The target was a bacterial DUF5615 domain-containing protein: MQFLLDSCISSFAVRDLRSANYNALWIPEGGEDPGDEVIMRRALDENLILVTADKDFGELIFIYNKPHPAIIRLVDIPAKDQGKILLRLIEKHKDILEKKVIITVDRYRVRIRINE

The starting binder was an antibody Fv: VH: EVQLQQSGPELVQPGASVKISCKTSGYTFTGFAIHWVKQSHGKSLEWIGGIYTSSGKTSYKQSFKDKATLTVDKSSSTAYMELNSLTSEDSAVYYCATTAFRYWGQGTLVTVSA VL: DILLTQSPAILSVSPGERVSFSCRASQSVENRLHWFQQRINGSPRLLIEYVDLLQSGIPSRFSGSGSGTDFTLTINSVESEDIADYYCQQSKSFLTTFGSGTKLEIK

The two are predicted to dock like this:
């Protein structure tokens, strides 16, 4: 299980995932942000779980019905809490993260959409 | 075991160009980027720029934008840095490194002499 | 550019002593501060990511601490193999910078 974290995700989350021995790539470590389409294509082609706070990823998939990787969206989650929430989410939902799922997490709830 | 093997030392004239290669092996995770770093004798490390190996997108420190050109050849898993219009100020060891500077090449000495 | 100032420029200590390396940033880099070792004629080697995350294969005598603008690398009990230059590096933005370095000498 391998993760791709976009630039909206905090460095605290990167540290927390790596400290727990997860393989996590973080876009800012490669240089200037290459843009959402490049990030999405890479996650899809290489079967990475995309972690983002970007609202547009959800809208693009919904509107255009595009192929997508498994996606975890963190909405309004404080930077220091992102890693802890991710670790709990991964532990609880390991089996569905192997599917083309979209999981949206905010301060109040977890919403799961499974693409058939 | 990620390995970065750089091309050998260069002794060149002022005004010339040099192209340094950085061949990677021990397959790294996708999202792999190559960074380039300059170290003048007895000095600290200076980031030159980086390149995403999948897309070829580059980022440069402003002072190197007209000095260095970064490219990749995906089929050979090799990154390149070309330095143009060399002066004595360009004499240094040049390193390539992976994303987050986790793995480094052995360095390439460039000497620019009159 | 974010300036990283390392002090002192040279540390000279006896084997077995505890030594600390200082790195100060010109502005907050949050936890995006990393430490490297460079032995003579060698390439830089990543020791610690994100302030305190010790890398695989690095001896447990190395540790890191700090936040924001003030950071410390510590060797709890210095060994002769630790003779090297030590650099901090910030990754707050893609325009990464390295510190001026601290040379460790063993008496």
């Amino acid at each position: 299980m391998q993760f791709l974290l976009d630039s909206c995700i905090s460095s605290f989350a990167v540290r927390d995932l790596r400290s727990a021995n997860y393989n996590a790539l973080w876009i800012p470590e490669g240089g200037e942000d290459p843009g959402d389409e490049v990030i999405m294509r890479r996650a899809l082609d290489e079967n990475l779980i995309l972690v983002t706070a970007d609202k547009d990823f959800g809208e693009l998939i919904f509107i255009y019905n595009k192929p997508h990787p498994a996606i975890i969206r963190l909405v309004d989650i404080p930077a220091k809490d992102q890693g802890k929430i991710l670790l709990r989410l991964i532990e609880k939902h390991k089996d569905i993260l192997e599917k083309k799922v979209i999981i949206t997490v905010d301060r109040y709830r977890v919403r799961i959409r499974i693409n058939e | 075991e990620v390995q970065l093997q750089q091309s050998g030392p260069e002794l060149v004239q002022p005004g010339a160009s040099v192209k340094i290669s950085c061949k990677t092996s021990g397959y790294t995770f996708t999202g792999f980027a190559i960074h380039w770093v300059k170290q003048s004798h007895g000095k600290s490390l200076e980031w030159i720029g980086g390149i995403y190996t999948s897309s070829g997108k580059t980022s440069y420190k402003q002072s190197f934008k007209d000095k260095a050109t970064l490219t990749v050849d995906k089929s050979s898993s090799t990154a390149y840095m070309e330095l143009n219009s060399l002066t004595s100020e360009d004499s240094a060891v040049y390193y390539c490194a992976t994303t987050a500077f986790r793995y480094w090449g052995q360095g390439t000495l460039v000497t620019v002499s009159a | 550019d974010i300036l990283l100032t390392q002090s002192p420029a040279i540390l000279s200590v006896s084997p077995g002593e505890r030594v600390s390396f200082s790195c100060r940033a010109s502005q907050s880099v949050e936890n995006r501060l990393h430490w490297f070792q460079q032995r003579i004629n060698g390439s830089p080697r990543l020791l610690i990511e994100y302030v305190d995350l010790l890398q695989s294969g690095i001896p447990s005598r190395f540790s890191g601490s700090g936040s924001g603008t003030d950071f410390t690398l510590t060797i709890n009990s210095v060994e002769s193999e630790d003779i090297a230059d030590y650099y901090c590096q910030q990754s707050k933005s893609f325009l990464t910078t390295f510190g001026s370095g601290t040379k460790l000498e063993i008496k």

Binder residues carry the prefix H: (heavy chain) or L: (light chain) and are numbered sequentially along each chain. Unprefixed residues belong to the target. All structures and outcomes here were computed, not measured at the bench.

The site had two sides. The light chain mainly faced a helix bearing Ser11, Phe12, Val14, Arg15, Arg18 and Ser19, along with Trp26 on a strand. The heavy chain covered the stretch from Glu29 to Pro34 and reached toward Arg42 and Glu46 on another helix. Each mutant was compared with its parent, the best design up to that point.

Isoleucine in place of H:Thr99, in CDR-H3, was a probable improvement in predicted binding. The threonine had rested against Glu29, whereas the isoleucine made no lasting contact, and the antibody shifted on the target. H:Arg102 gained a salt bridge to Glu29, H:Ser55 a hydrogen bond to Glu32, and L:Asn31 closer contact with Ser11. Hydrogen bonds from H:Gly31 to Arg42 and from H:His35 to the Glu29 backbone disappeared, as did the contact between H:Ala33 and Gly30. The benefit was presumably indirect, coming from the new pose. This mutant became the parent.

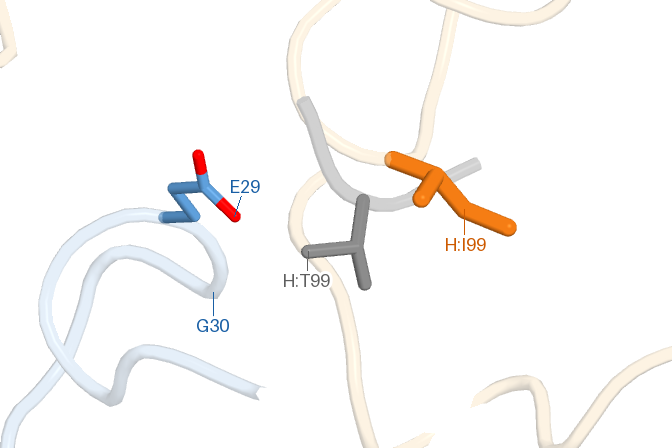
Isoleucine in place of H:Thr99 near Glu29 and Gly30, with the old side chain gray, the new one orange and target residues blue. These views use one predicted model apiece and draw its polar contacts as dashes; the text follows the consensus of the predictions, so the two can differ.

Here's my read on leucines in place of both L:Asn31 (CDR-L1) and L:Tyr50 (CDR-L2): probably a large loss in predicted affinity. L:Leu31 stayed against Ser11 and Phe12 and reached Arg15, but could not hydrogen-bond to Ser11. L:Leu50 kept Val14 and Arg15 while giving up the tyrosine's contacts with Ser11 and Trp26 and its hydrogen bond to Glu29. The H:Ser55 bond to Glu32 went too. Losing polar groups and a broad ring plausibly hurt, though the two substitutions could not be judged separately.

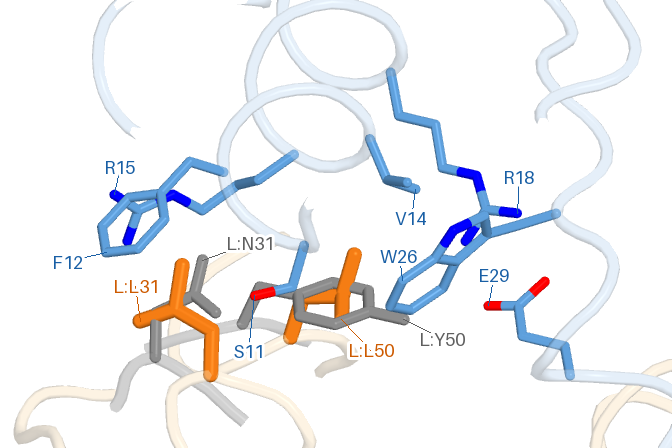
Leucines in place of L:Asn31 and L:Tyr50, with Ser11, Phe12, Val14, Arg15, Trp26 and Glu29.

With tryptophan in place of L:Leu53, in CDR-L2, the modelled target was engaged far worse than by the parent. The leucine had lain against Arg18 and Ser19. The mutant yielded no reliable binding geometry, so I can only guess that the indole was too bulky to fit beside the helix.

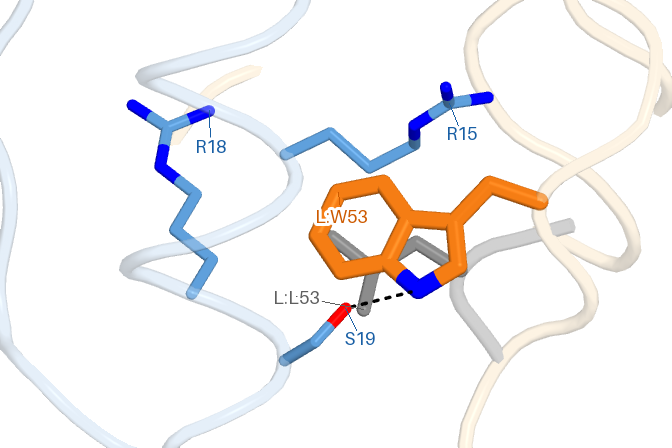
Tryptophan in place of L:Leu53, with Arg15, Arg18 and Ser19.

The model suggested that phenylalanine in place of L:Asp52, also in CDR-L2, left affinity much lower than before. The aspartate had formed a salt bridge with Arg15, and the mutant could not be placed on the target with any certainty. Aromatic rings can stack on arginine, but there may have been no room for one here.

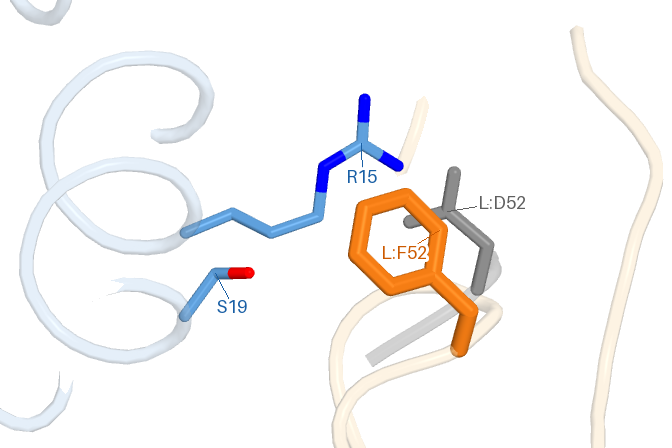
Phenylalanine in place of L:Asp52, with Arg15 and Ser19.

In simulations of the complex, the mutant with alanine in place of L:Asn31 and leucine in place of L:Phe94 (CDR-L3) was predicted to bind far less favorably than the parent. The alanine touched Ser11, Phe12 and Arg15 but lacked the hydrogen bond to Ser11. The leucine lost the phenylalanine's contact with Gly31, where the absence of a side chain lets a ring lie close to the backbone. L:Tyr50 gained packing against Glu29, while the L:Asp52 salt bridge broke. Either substitution could have been responsible.

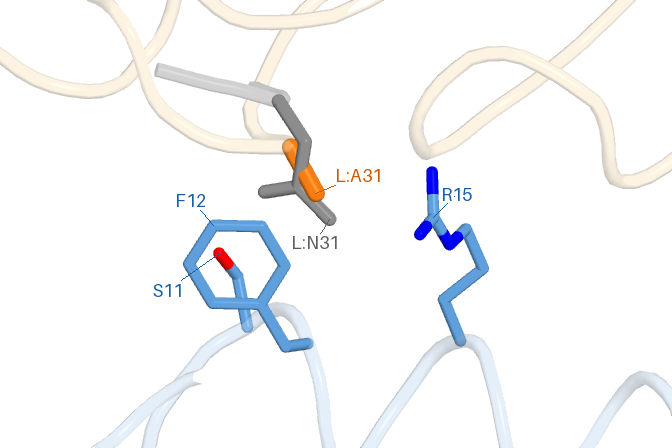
Alanine in place of L:Asn31, with Ser11, Phe12 and Arg15.

Threonine in place of L:Arg32 (CDR-L1), together with lysine in place of L:Tyr50, was a probable severe impairment of computed binding. Both original residues had leaned on Ser11 and Trp26, and the tyrosine also spanned Val14, Arg15 and Glu29. No trustworthy pose emerged. A short threonine and a flexible lysine may have covered this patch poorly, and the lysine could have brought positive charge near Arg15.

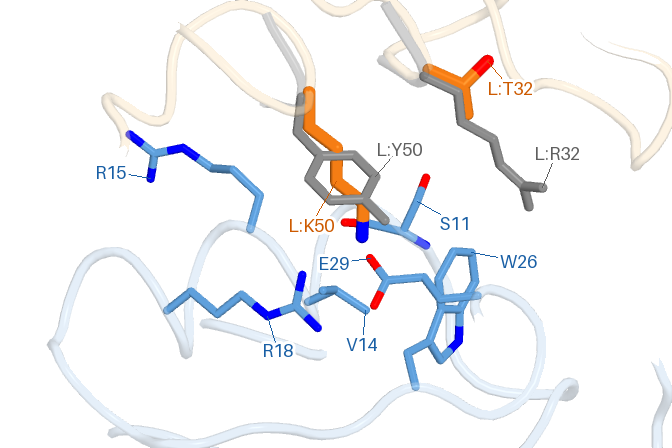
Threonine in place of L:Arg32 and lysine in place of L:Tyr50, overlaid on the parent's pose, with Ser11, Val14, Arg15, Trp26 and Glu29.

My read on tyrosine in place of H:Gly31, in CDR-H1, was a probable gain in predicted affinity. The glycine had only grazed Gly30. The tyrosine lay against Arg42 and hydrogen-bonded to Glu46. That chemistry suits such a pair, since the ring can cover an arginine while the hydroxyl donates to a carboxylate, and it likely explained the gain. This mutant became the parent, with H:Ile99 retained.

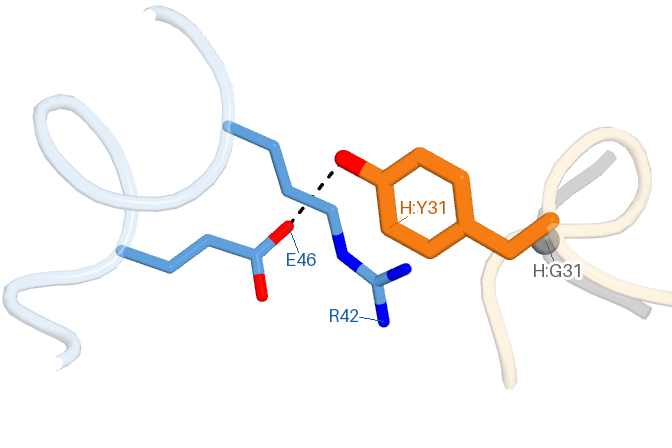
Tyrosine in place of H:Gly31, with Arg42 and Glu46.

With proline in place of H:Thr53, in CDR-H2, the target was predicted to be engaged about as well as by the parent. Neither residue made persistent contact with it. The loop apparently tolerated proline's backbone restriction without profiting from it, and the threonine stayed.

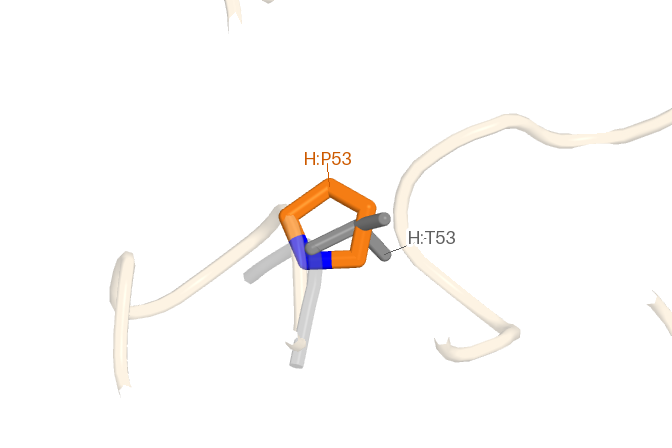
Proline in place of H:Thr53, with no target residue near enough to be drawn.

The model suggested that glycine in place of L:Asp52 left affinity roughly where it was. The salt bridge vanished and the glycine only brushed Arg15, but L:Tyr50 picked up a backbone hydrogen bond with that arginine. Either the new bond compensated or the salt bridge had been worth little. In hindsight, phenylalanine's trouble here looked more like bulk than missing charge. The parent kept its aspartate.

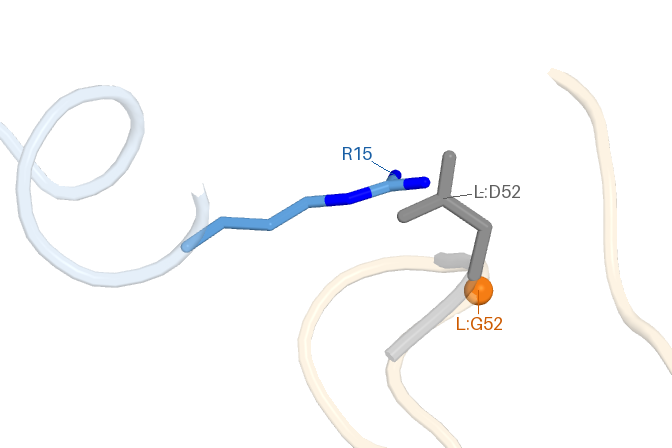
Glycine in place of L:Asp52, with Arg15.

In simulations, the mutant with serine in place of H:Ala100 (CDR-H3) and tyrosine in place of L:Phe94 was predicted to bind less favorably than the parent. The serine traded the alanine's packing against Glu29 for a hydrogen bond to its backbone, and the tyrosine no longer held against Gly31. Each substitution added just a hydroxyl. One new hydrogen bond may not have repaid the lost packing, though I could not divide the cost between them.

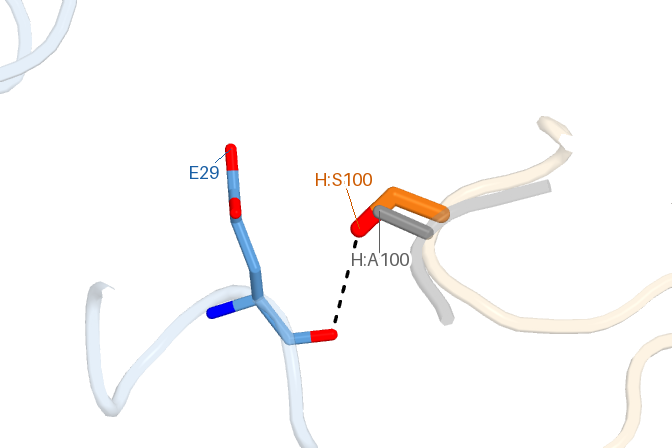
Serine in place of H:Ala100, with Glu29.

Tyrosine in place of H:Ser55, in CDR-H2, was a probable impairment of modelled binding. The serine had hydrogen-bonded to Glu32, whereas the tyrosine merely skimmed Pro34. H:Lys57 formed a salt bridge with Glu32, apparently without making up the difference. The tyrosine's hydroxyl was probably too far from the backbone to do the serine's job.

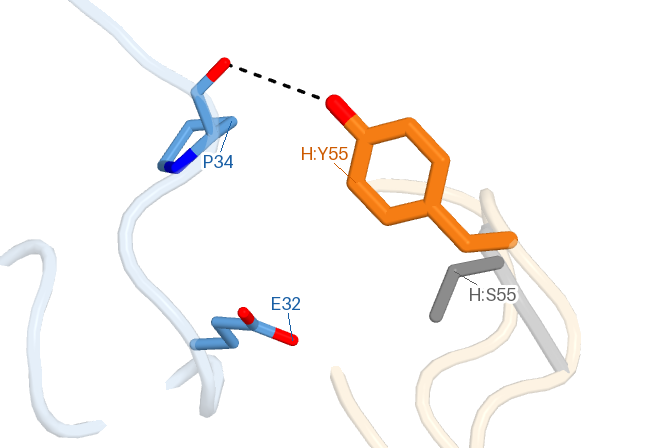
Tyrosine in place of H:Ser55, with Glu32 and Pro34.

I read asparagine in place of H:Arg102, combined with valine in place of L:Asn31, as probably a large loss in predicted affinity. H:Asn102 fell out of contact, which removed an unfavorable approach to Arg18 but also the salt bridge to Glu29. The valine touched Ser11, Phe12 and Arg15, without the hydrogen bonds that this parent's L:Asn31 made to both the side chain and backbone of Ser11. Together, those polar losses seemed to outweigh any relief from repulsion.

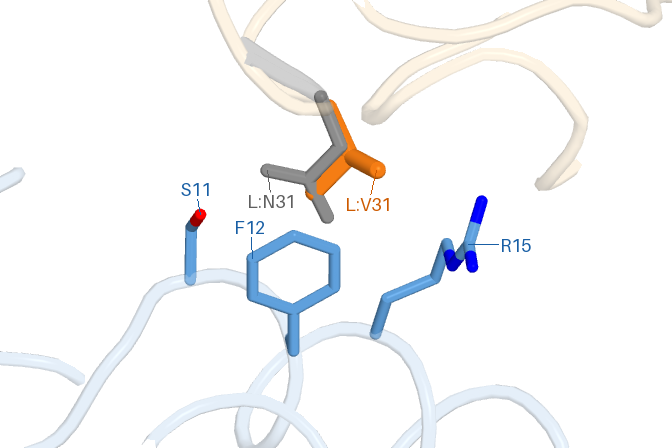
Valine in place of L:Asn31, with Ser11, Phe12 and Arg15.

With glutamate in place of L:Asp52, the target was engaged worse than by the parent in the model. The salt bridge to Arg15 survived and the longer side chain added packing against it, so the contacts did not explain the drop. Taken with the glycine and phenylalanine mutants, it suggested that this position disliked anything larger than aspartate.

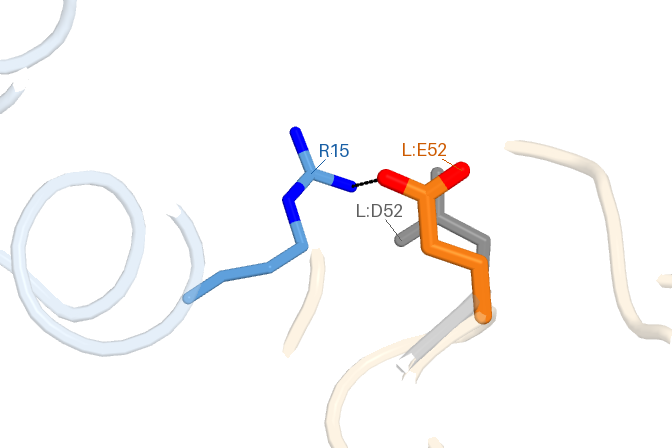
Glutamate in place of L:Asp52, with Arg15.

The model suggested that leucine in place of L:Asn31, along with histidine in place of L:Arg32, left affinity lower than before. The leucine met Phe12 and Arg15 and the histidine kept Trp26, but both let go of Ser11. L:Asp52 settled against Arg15, while L:Tyr50 lost Val14. The weakened hold on Ser11 was a plausible cause, and both substitutions had a part in that.

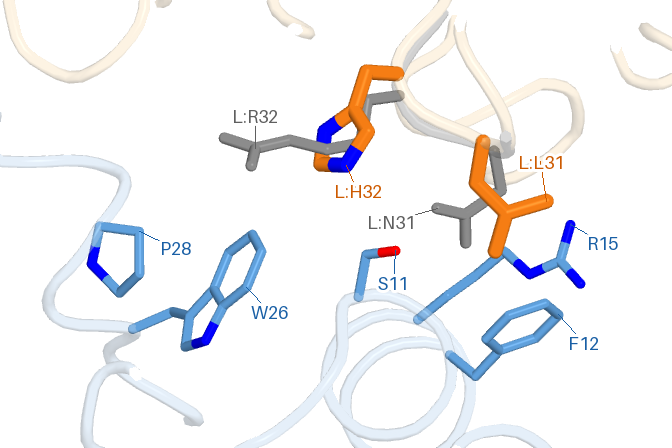
Leucine in place of L:Asn31 and histidine in place of L:Arg32, with Ser11, Phe12, Arg15 and Trp26.

In simulations, the mutant with phenylalanine in place of L:Asn31 and serine in place of L:Phe94 was predicted to bind far less favorably than the parent. L:Phe31 touched Phe12 and Arg15 but lost Ser11, and L:Tyr50 stopped contacting Ser11 as well. L:Ser94 did not keep the contact with Gly31. Pairing a new ring with Phe12 apparently could not offset the combined losses.

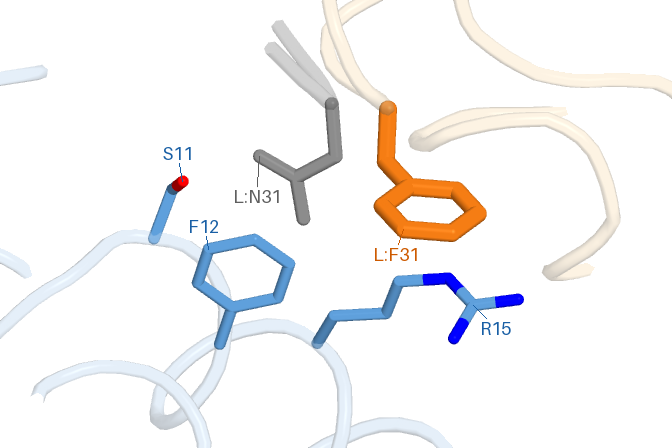
Phenylalanine in place of L:Asn31, with Ser11, Phe12 and Arg15.

Tyrosine in place of H:Phe32 (CDR-H1), together with arginine in place of L:Leu95 (CDR-L3), was a probable improvement in predicted binding. The phenylalanine had lain against Gly30, and the tyrosine extended that contact to Glu29. Neither the old nor the new residue at L:95 made regular contact with the target. The tyrosine offered the more visible explanation, but an indirect effect of the arginine could not be excluded. Both were kept.

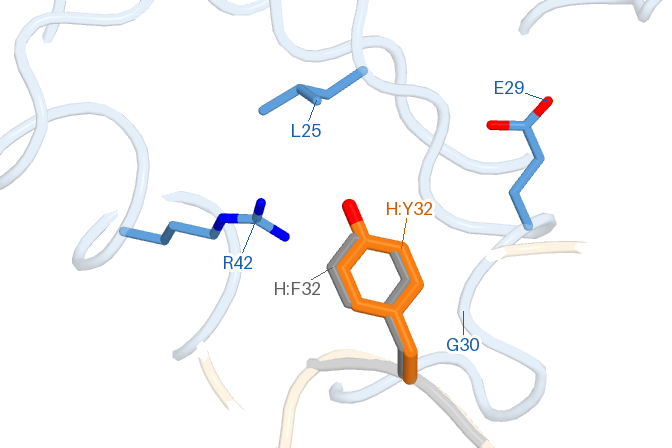
Tyrosine in place of H:Phe32, with Leu25, Glu29, Gly30 and Arg42.

That mutant was the best overall. It carried H:Tyr31, H:Tyr32, H:Ile99 and L:Arg95, had a confidently modelled interface, and was predicted to bind far better than the starting antibody.

Its sequence was: VH: EVQLQQSGPELVQPGASVKISCKTSGYTFTYYAIHWVKQSHGKSLEWIGGIYTSSGKTSYKQSFKDKATLTVDKSSSTAYMELNSLTSEDSAVYYCATIAFRYWGQGTLVTVSA VL: DILLTQSPAILSVSPGERVSFSCRASQSVENRLHWFQQRINGSPRLLIEYVDLLQSGIPSRFSGSGSGTDFTLTINSVESEDIADYYCQQSKSFRTTFGSGTKLEIK

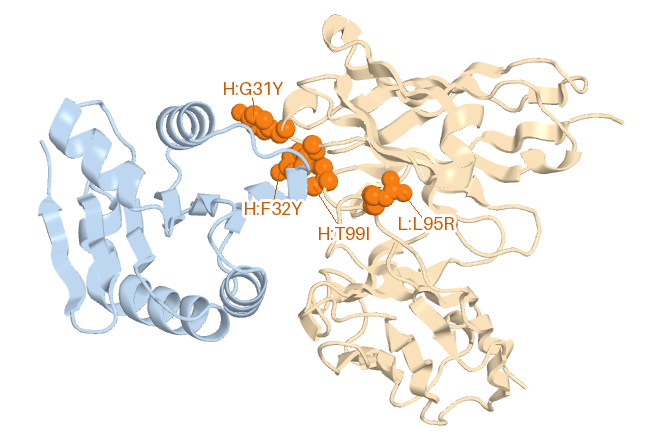
The whole final complex, with the target pale blue, the binder pale orange and the side chains that differ from the start as orange spheres.

On the heavy chain, the predictions favored tyrosine at H:31 to span Arg42 and Glu46, a small hydrogen-bond donor at H:55 for Glu32, and isoleucine at H:99, apparently for its effect on the pose. Around Glu29 and Gly30, the favored set was H:Tyr32, H:Ala100 and the positively charged H:Arg102, though none was tested alone. H:Tyr52 covered Gly31 and Glu32 but was never varied.

On the light chain, they favored keeping L:Asn31 for its hydrogen bonds to Ser11, L:Arg32 across Ser11 and Trp26, L:Tyr50 as a broad aromatic reaching from the helix to Glu29, and L:Phe94 against Gly31. That evidence also came from paired substitutions. Single substitutions pointed to a small residue at L:52, not necessarily charged, and to leucine over tryptophan at L:53. The things to avoid, by these predictions, were extra bulk beside Arg15, Arg18 and Ser19, and trading the hydrogen bonds to Ser11 or Glu32 for nonpolar contact.